# Reading a Nanobody Interface on ComN: Questions and Answers

The target is ComN, a post-transcriptional regulator from Bacillaceae; the chain shown may be one domain of it. The binder is a nanobody, a single antibody domain that reaches its target mainly through three loops, CDR1, CDR2 and CDR3.

Target sequence: MNSQLISEWKPQLGRVIDSKVNELIYLGYNEATSERVWQCLLKKVWKKDGAMPLHQIVEDILHLKPHIFMSYMTQLAYQSDDLEGAIAGVLSD

Starting binder sequence: QVQLQESGGGLVQPGGSLRLSCAASGDLDGYIAIGWYRQAPGHQRELVAVKKFGRRIKYTESVKGRFTISRDNARKMVYLQMNSLKPEDTAVYYCNAIRLSLSTPDDEPEQYWGQGTQVTVSS

Backbone model:
């Protein structure tokens, strides 16, 4: 099986990612989008852009648990709320 | 790498309207904040409007009720509709976007700026 960087596989993964998005929306996670699912996998599952065979990437996408996705979304909300202070500090400097 | 490009600035009379556009190079759902800042000569850059994660929007007090931020996900565009313009709105307007770093294992926010578009409100 051929291995490539995870990011190099992304153009071939659209239907698989969309399938996960639809599952999450069906379960009530209405903020799920393809980009958010992808970023969640990069940050919470793979943690780096490593070399992997395609079948393993597909398996990881399909096995992404809703609670991991929801934890990631909560993190984004916290960091977004914190940015007003960071932005103000940048402008003050 | 994120690229932001503003357009829609120009000269307008007091009470007039302009719509600023910001074209983003990536999917808008990938940002945790995106919005508009402005800088008048001799002043610090200040927040105008920001759309935060979720549906929360913040405006600086002086533009509330006159300016509206919006977005078009399909076109990867963020807009600032500016109505009832006043001479004190004269500034260079900048698009700003923030996301988590995708190139490192930590969650450090990465901030991106456009080059700016001039808005001049004069009688």

Residues are numbered sequentially along each chain shown, not by an antibody scheme. The site on ComN is mostly helical. It mixes acidic residues (Glu31, Glu35, Asp81, Glu84), basic ones (Arg36, Lys43, Lys47) and a greasy group (Met73, Leu76, Ala77, Leu83, Ile87, Leu91).

Every structure and every verdict on binding here is computed; nothing has been measured. Each trial alters the parent, meaning the best design so far, and a variant becomes the new parent only if it is predicted to bind more tightly.

## Trial 1

Q: Ser101 lies in the binder's CDR3. What does the replacement Ser101→His do to the starting design?

A: The variant is predicted to bind more weakly, so the parent stays. In the parent, the backbone of Ser101 hydrogen-bonds to target Lys43. With His101, the model no longer settles on a reliable placement. A likely reason is size: histidine is much bulkier than serine in a spot where the small residue already fits.

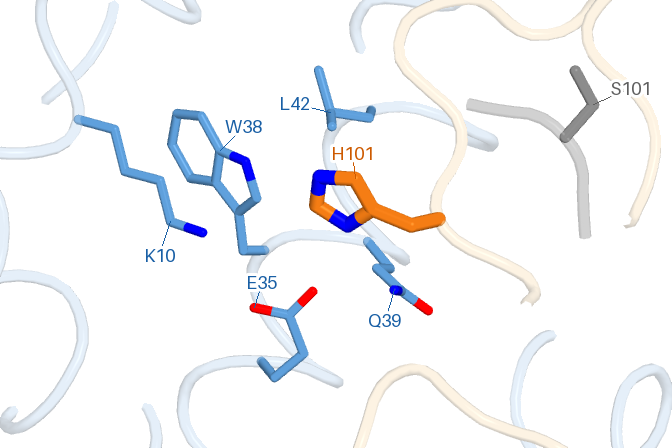
Close-up of Ser101→His laid onto the parent's pose, with the old side chain gray, the new one orange and target residues blue, including Glu35, Gln39 and Leu42. Throughout, dashed lines are the polar contacts of just the one model drawn; the text counts only contacts that most of the models share.

## Trial 2

Q: Two replacements arrive together: Asp29→Ser in CDR1 and Ser101→Glu in CDR3. How does the pair fare?

A: Predicted binding is reduced, and the parent is kept. Asp29 forms a salt bridge and a backbone hydrogen bond with target Arg36 and packs against Thr33, while the backbone of Ser101 bonds to Lys43. Neither new residue is placed with confidence. Serine cannot supply the charge that Asp29 offers Arg36, which may matter, but the pair does not show which replacement does the harm.

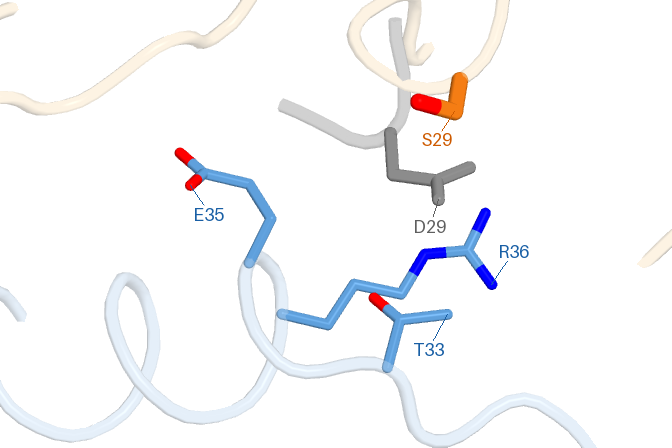
Close-up of Asp29→Ser, with target residues Thr33, Glu35 and Arg36.

## Trial 3

Q: Gly30→Lys in CDR1 is combined with Phe53→Pro in CDR2. Does the parent gain or lose?

A: It loses: the double variant is predicted to bind more weakly and is set aside. Gly30 gives a backbone hydrogen bond to target Gln39. Phe53 lies against Arg36, Met73, Leu76 and Ala77, and its backbone bonds to Ser80. The model gives no dependable position for either new residue. Losing the large aromatic ring is a plausible cause, though this trial cannot separate it from the lysine.

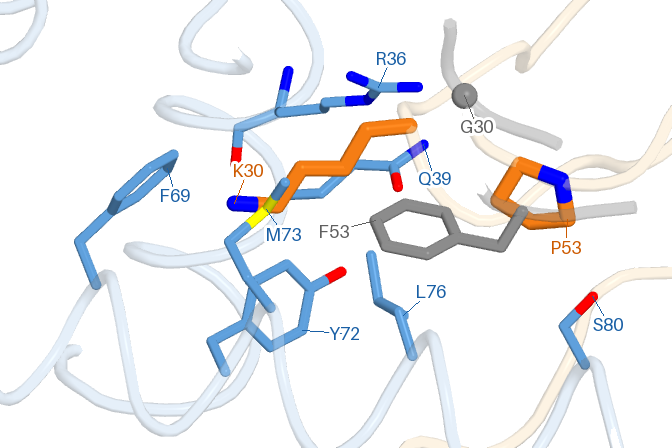
Close-up of Phe53→Pro and Gly30→Lys laid onto the parent's pose, with target residues including Arg36, Gln39, Met73 and Leu76.

## Trial 4

Q: In CDR3, Asp107→Thr exchanges an acid for a neutral polar residue. What follows?

A: Predicted binding is reduced, and the parent carries on. Asp107 makes a salt bridge with target Lys43 and a hydrogen bond to Gln75. Thr107 has no confident placement in the model. Threonine carries no negative charge, so it cannot replace the salt bridge, and that probably contributes to the loss.

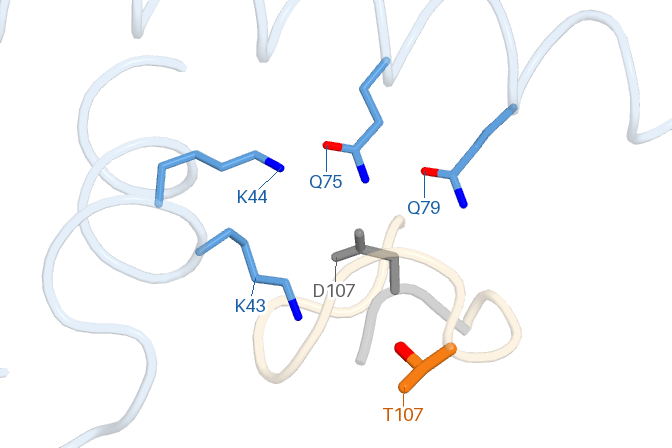
Close-up of Asp107→Thr laid onto the parent's pose, with target residues Lys43, Lys44, Gln75 and Gln79.

## Trial 5

Q: Leu102→Ile and Thr104→Ser are both mild replacements in CDR3. Is the pair tolerated?

A: Not according to the model, which expects weaker binding; the parent remains. Leu102 packs against target Gln39, and the backbone of Thr104 hydrogen-bonds to Lys43. Both new residues resemble the old ones, yet the variant's pose is uncertain. The contacts do not explain why such small changes cost so much, nor which one is responsible.

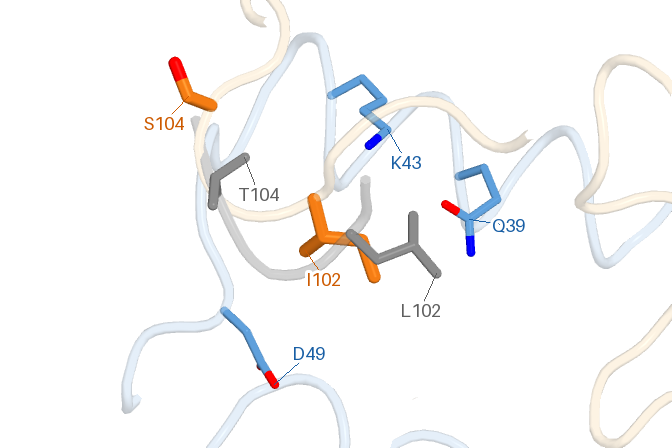
Close-up of Leu102→Ile and Thr104→Ser, with target residues Gln39, Lys43 and Asp49.

## Trial 6

Q: Phe53→Pro in CDR2 is now made alone. What is its effect without a partner?

A: The variant is predicted to bind more weakly, and the parent is unchanged. Phe53 covers target Arg36, Met73, Leu76 and Ala77, with a backbone hydrogen bond to Ser80; Pro53 is not placed reliably. This replacement is therefore enough by itself to reduce predicted binding. Proline is smaller and not aromatic, so it probably cannot cover the same greasy patch.

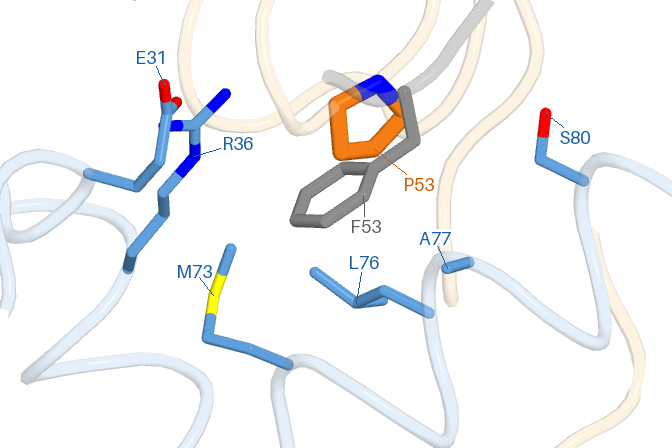
Close-up of Phe53→Pro, with target residues including Arg36, Met73, Leu76, Ala77 and Ser80.

## Trial 7

Q: Lys58, in CDR2, is basic. What happens with Lys58→Ser?

A: Predicted binding is reduced, so the parent holds. Lys58 packs along target Glu84 and forms a salt bridge with it, whereas Ser58 receives no trustworthy position. Serine is short and uncharged, which likely leaves the acidic Glu84 without its partner.

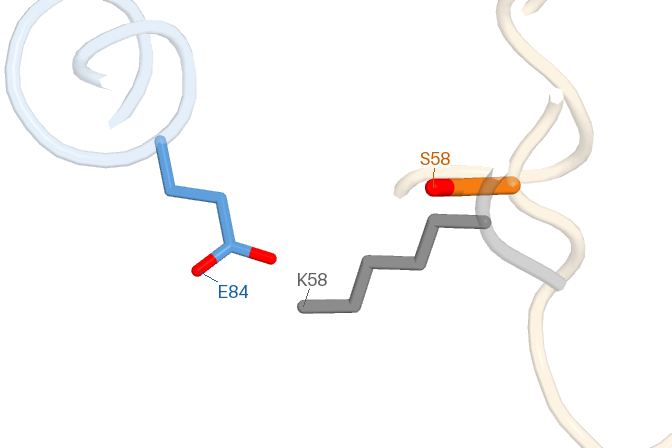
Close-up of Lys58→Ser, with target residue Glu84.

## Trial 8

Q: Ile98→Phe, in CDR3, trades one hydrophobic residue for a larger one. Does the extra bulk help?

A: It does not; the variant is predicted to bind more weakly and the parent stays in place. Ile98 packs on target Leu83 and Ile87, a greasy match. The model cannot place Phe98 with confidence. Since both residues are hydrophobic, size is the likelier problem: the ring may be too big for the space.

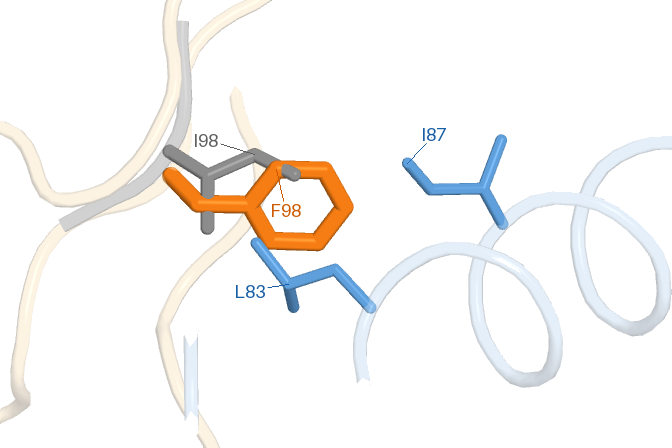
Close-up of Ile98→Phe, with target residues Leu83 and Ile87.

## Trial 9

Q: Gly30→Arg in CDR1 is paired with Pro105→Ala in CDR3. What is the result?

A: This pair is also predicted to bind more weakly, and the parent is retained. Gly30 offers a backbone hydrogen bond to target Gln39, while Pro105 makes only marginal contact with Lys43 and Lys47. Neither new residue has a reliable pose. Because Pro105 contributes so little, the long, charged arginine is the more natural suspect, but the trial does not isolate it.

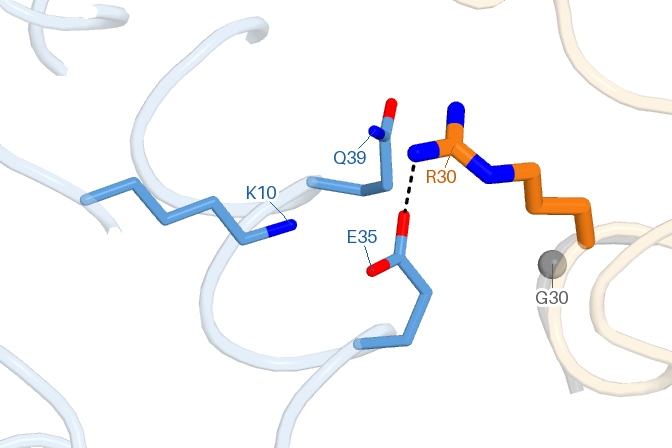
Close-up of Gly30→Arg, with target residues Lys10, Glu35 and Gln39.

## Trial 10

Q: Ala33 sits in CDR1. What does Ala33→Leu change?

A: Predicted binding is greatly improved, and this variant becomes the new parent. Ala33 only grazes target Leu83, whereas Leu33 packs firmly on Leu83 and Glu84. Elsewhere, Gln44 gains packing on Ser92 and a hydrogen bond to its backbone, and Arg56 gains one to the backbone of Ala77. Gly30's bond to Gln39 and Ile98's packing on Ile87 disappear. The larger hydrophobic side chain probably fills space that alanine leaves empty.

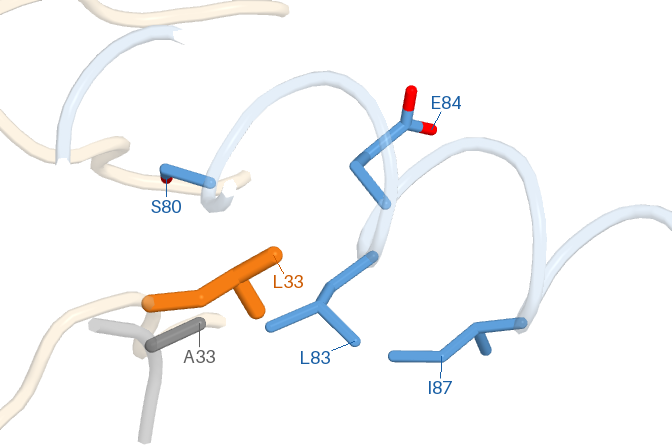
Close-up of Ala33→Leu, with target residues Ser80, Leu83, Glu84 and Ile87.

## Trial 11

Q: With Leu33 in the parent, Phe53→Ala cuts a CDR2 side chain down to a methyl group. How does it rank?

A: The variant is predicted to bind much more weakly, and the parent is kept. Phe53 still packs on target Arg36, Met73, Leu76 and Ala77, and its backbone still bonds to Ser80. Ala53 has no confident pose. Alanine is hydrophobic but far too small to cover that surface, which is a reasonable explanation for the drop.

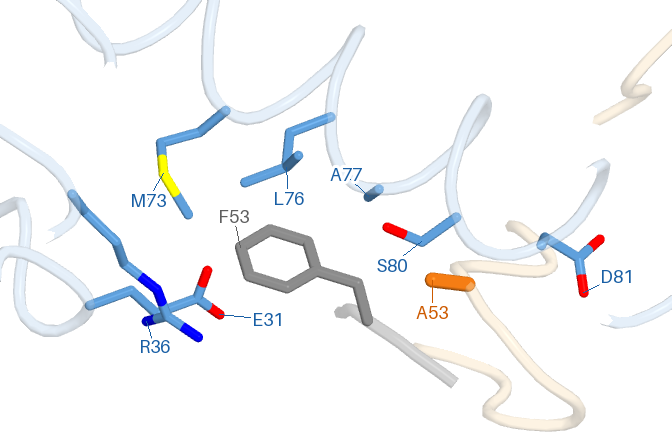
Close-up of Phe53→Ala, with target residues including Arg36, Met73, Leu76 and Ala77.

## Trial 12

Q: Ile98→Leu, in CDR3, swaps two side chains of the same composition. Is it neutral?

A: Far from it: predicted binding is much reduced, and the parent stands. Ile98 now packs on target Leu83 alone, and Leu98 cannot be placed reliably. Greasiness is almost the same in both, so the difference may lie in shape. The contacts themselves do not show why the penalty is so large.

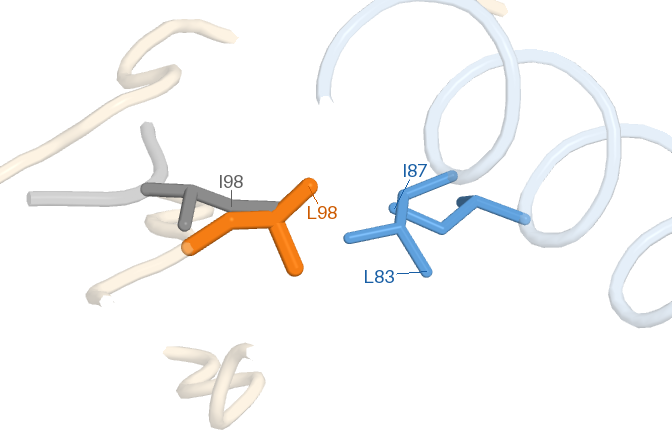
Close-up of Ile98→Leu, with target residues Leu83 and Ile87.

## Trial 13

Q: Thr104→Ile makes a CDR3 position more hydrophobic. Where does that leave binding?

A: Predicted binding is essentially unchanged, so the parent is not replaced. Thr104 packs on target Asp49; Ile104 reaches Leu42, Lys47 and Lys48 as well. Ser101 also regains a backbone hydrogen bond to Lys43. Against that, Pro105 loses its own backbone bond to Lys43 and its packing on Leu42, and Leu102 loses its packing on Lys43. The gains and losses may roughly cancel.

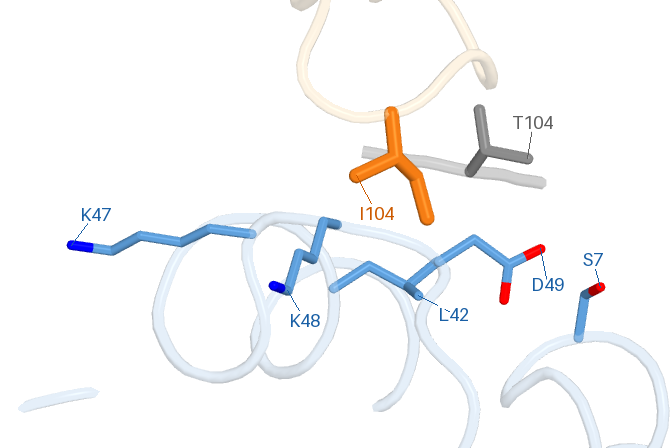
Close-up of Thr104→Ile, with target residues including Leu42, Lys47, Lys48 and Asp49.

## Trial 14

Q: Two glycines are replaced at once, Gly30→Asn in CDR1 and Gly54→Leu in CDR2. What does the pair do?

A: It is predicted to bind much more tightly, and it becomes the new parent. Neither glycine holds a steady contact in the old parent. Asn30 now packs on target Glu35 and hydrogen-bonds to it, while Leu54 packs on Glu31, Met73 and Ala77. There are costs: Asp29 loses its backbone bond to Arg36, and Ile32 and Leu33 lose packing on Leu83. New side chains where there were none probably help, but the credit cannot be divided here.

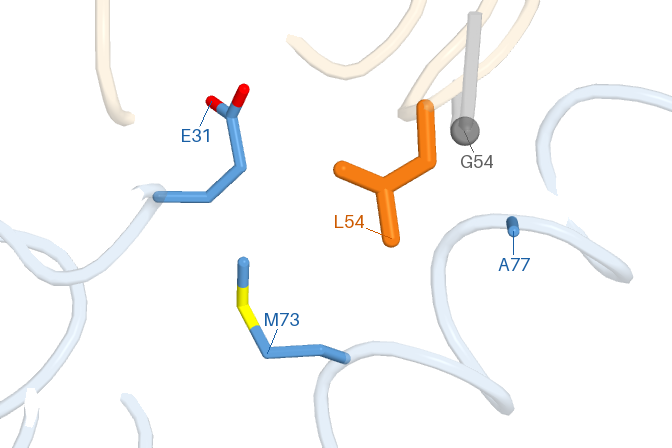
Close-up of Gly54→Leu, with target residues Glu31, Met73 and Ala77.

## Trial 15

Q: Leu54→Val trims the new CDR2 side chain slightly. Does the parent notice?

A: Strongly: the variant is predicted to bind much more weakly and is dropped. Leu54 packs on target Glu31, Met73 and Ala77, but Val54 keeps only Glu31. Arg56 gains a salt bridge with Asp81, while Arg55 loses its own. The shorter valine probably falls short of the greasy pair Met73 and Ala77.

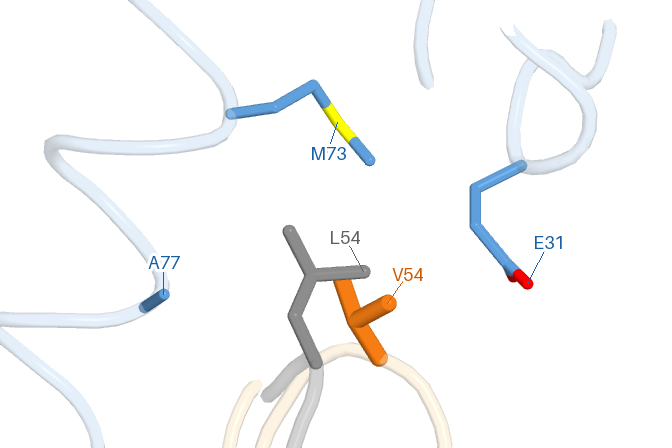
Close-up of Leu54→Val, with target residues Glu31, Met73 and Ala77.

## Trial 16

Q: Phe53→Leu and Arg55→Tyr are made together in CDR2. How does the double variant compare?

A: Predicted binding is much reduced, and the parent continues. Leu53 keeps its packing on target Met73, Leu76 and Ala77 but loses Arg36 and the backbone bond to Ser80. Tyr55 packs on Glu31 and bonds to it through its backbone, yet gives up Arg55's salt bridge with Asp81. A lost ring and a lost charge are both plausible causes, and they cannot be told apart.

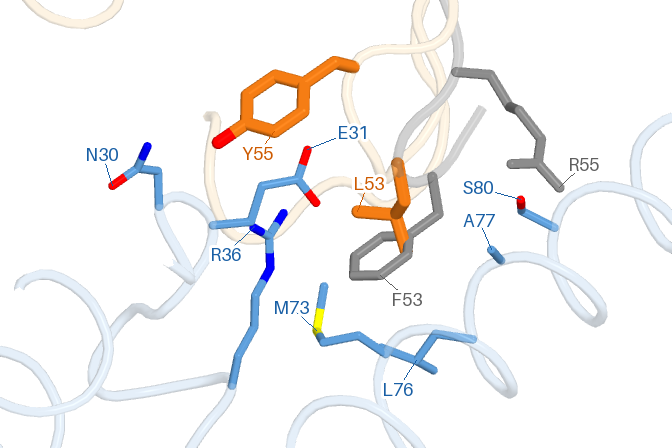
Close-up of Phe53→Leu and Arg55→Tyr, with target residues including Glu31, Arg36, Met73 and Leu76.

## Trial 17

Q: Leu100→Pro alters the middle of CDR3. What is the outcome?

A: The variant is predicted to bind much more weakly, leaving the parent as it was. Leu100 packs on target Leu76, while Pro100 makes only faint contact with Leu76, Lys43 and Tyr72. Asp29 loses packing on Glu35, and Ile32 loses it on Ser80. Proline's smaller hydrophobic surface may be part of the reason.

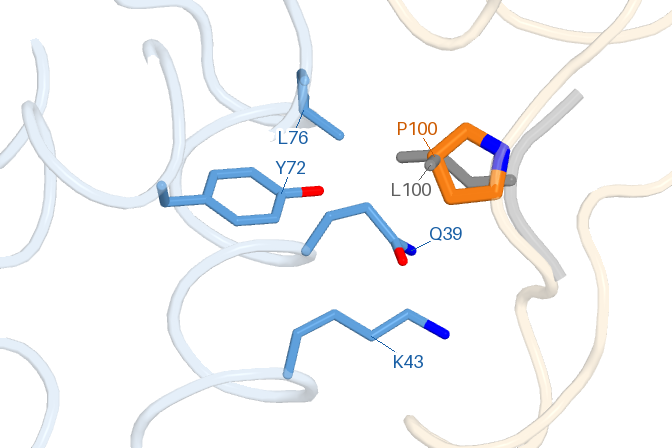
Close-up of Leu100→Pro, with target residues Gln39, Lys43, Tyr72 and Leu76.

## Trial 18

Q: Two hydrophobic CDR2 residues become polar or charged: Val50→Asn and Phe53→Lys. What happens?

A: Predicted binding falls sharply, and the parent is retained. Val50 packs on target Glu84, and Phe53 covers Arg36, Met73, Leu76 and Ala77. Neither new residue has a dependable pose. A lysine facing a greasy patch that also holds the basic Arg36 is an unpromising match, though the asparagine may share the blame.

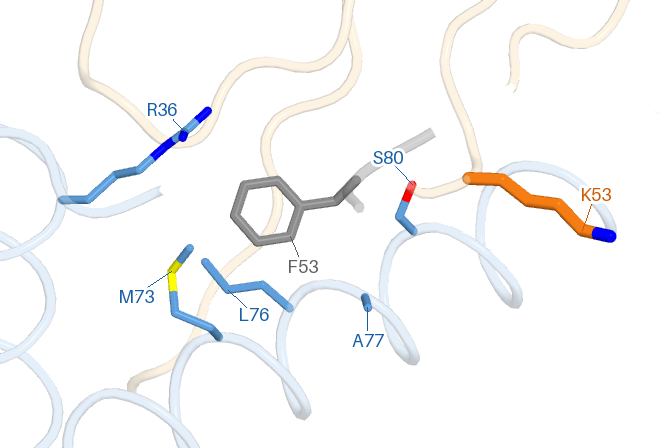
Close-up of Phe53→Lys laid onto the parent's pose, with target residues including Arg36, Met73, Leu76 and Ala77.

## Trial 19

Q: Lys52→Asp in CDR2 joins Leu100→Glu in CDR3, so two acids enter at once. Do they help?

A: No; the variant is predicted to bind much more weakly, and the parent is kept. Glu100 does form salt bridges with target Arg36 and Lys43 and a hydrogen bond to Tyr72. Lys52, however, has a salt bridge with Asp81, and Asp52 instead sits near that residue with the same charge. This repulsion may outweigh the new bonds, although the two effects are not separated.

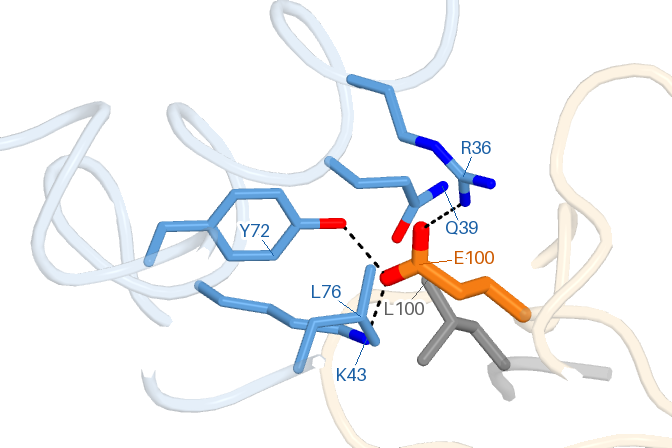
Close-up of Leu100→Glu, with target residues Arg36, Gln39, Lys43, Tyr72 and Leu76.

## The best design

The best design overall is the parent left by Trial 14. It differs from the start by Ala33→Leu, Gly30→Asn and Gly54→Leu, and is predicted to bind much more tightly than the starting design.

Final binder sequence: QVQLQESGGGLVQPGGSLRLSCAASGDLDNYILIGWYRQAPGHQRELVAVKKFLRRIKYTESVKGRFTISRDNARKMVYLQMNSLKPEDTAVYYCNAIRLSLSTPDDEPEQYWGQGTQVTVSS

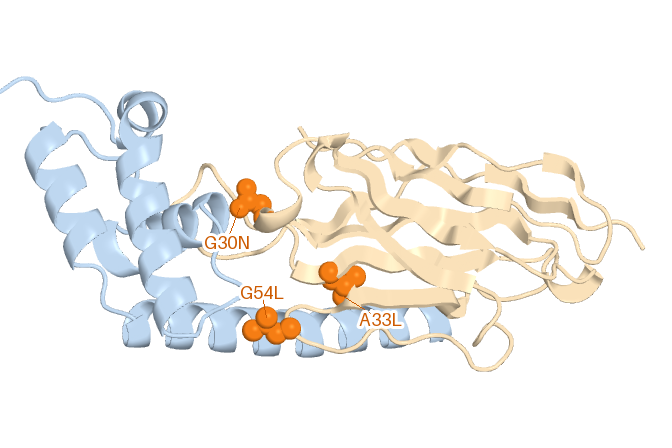
The whole final complex, with the target pale blue, the binder pale orange and the side chains that differ from the start shown as orange spheres.

## What this target wants from a binder

The predictions favor a greasy core framed by matched charges. Position 53 is the clearest case. Phenylalanine covers target Arg36, Met73, Leu76 and Ala77, and proline or alanine alone reduces predicted binding; leucine and lysine also fail, but in company. Beside it, position 54 favors leucine over the shorter valine. Position 33 favors leucine over alanine, and position 98 favors isoleucine over both phenylalanine and leucine, which suggests a close fit. Position 100 favors leucine over proline.

Around this core, charge should oppose charge. The predictions favor a lysine at 58 facing Glu84 and an acid at 107 facing Lys43. Keeping Asp29 opposite Arg36, and Lys52 and Arg55 opposite Asp81, also looks sensible, but those positions are tested only alongside other replacements. Position 30 accepts asparagine in the best design, while lysine and arginine appear only in losing pairs, so its own share remains open.

In CDR3, serine at 101 is favored over histidine, and position 104 tolerates isoleucine without gain. What to avoid, then, is shrinking the hydrophobic contacts, removing a charge that has a partner, or placing like charges together. Extra bonds do not guarantee a better prediction, and whether any of these designs truly binds is unknown.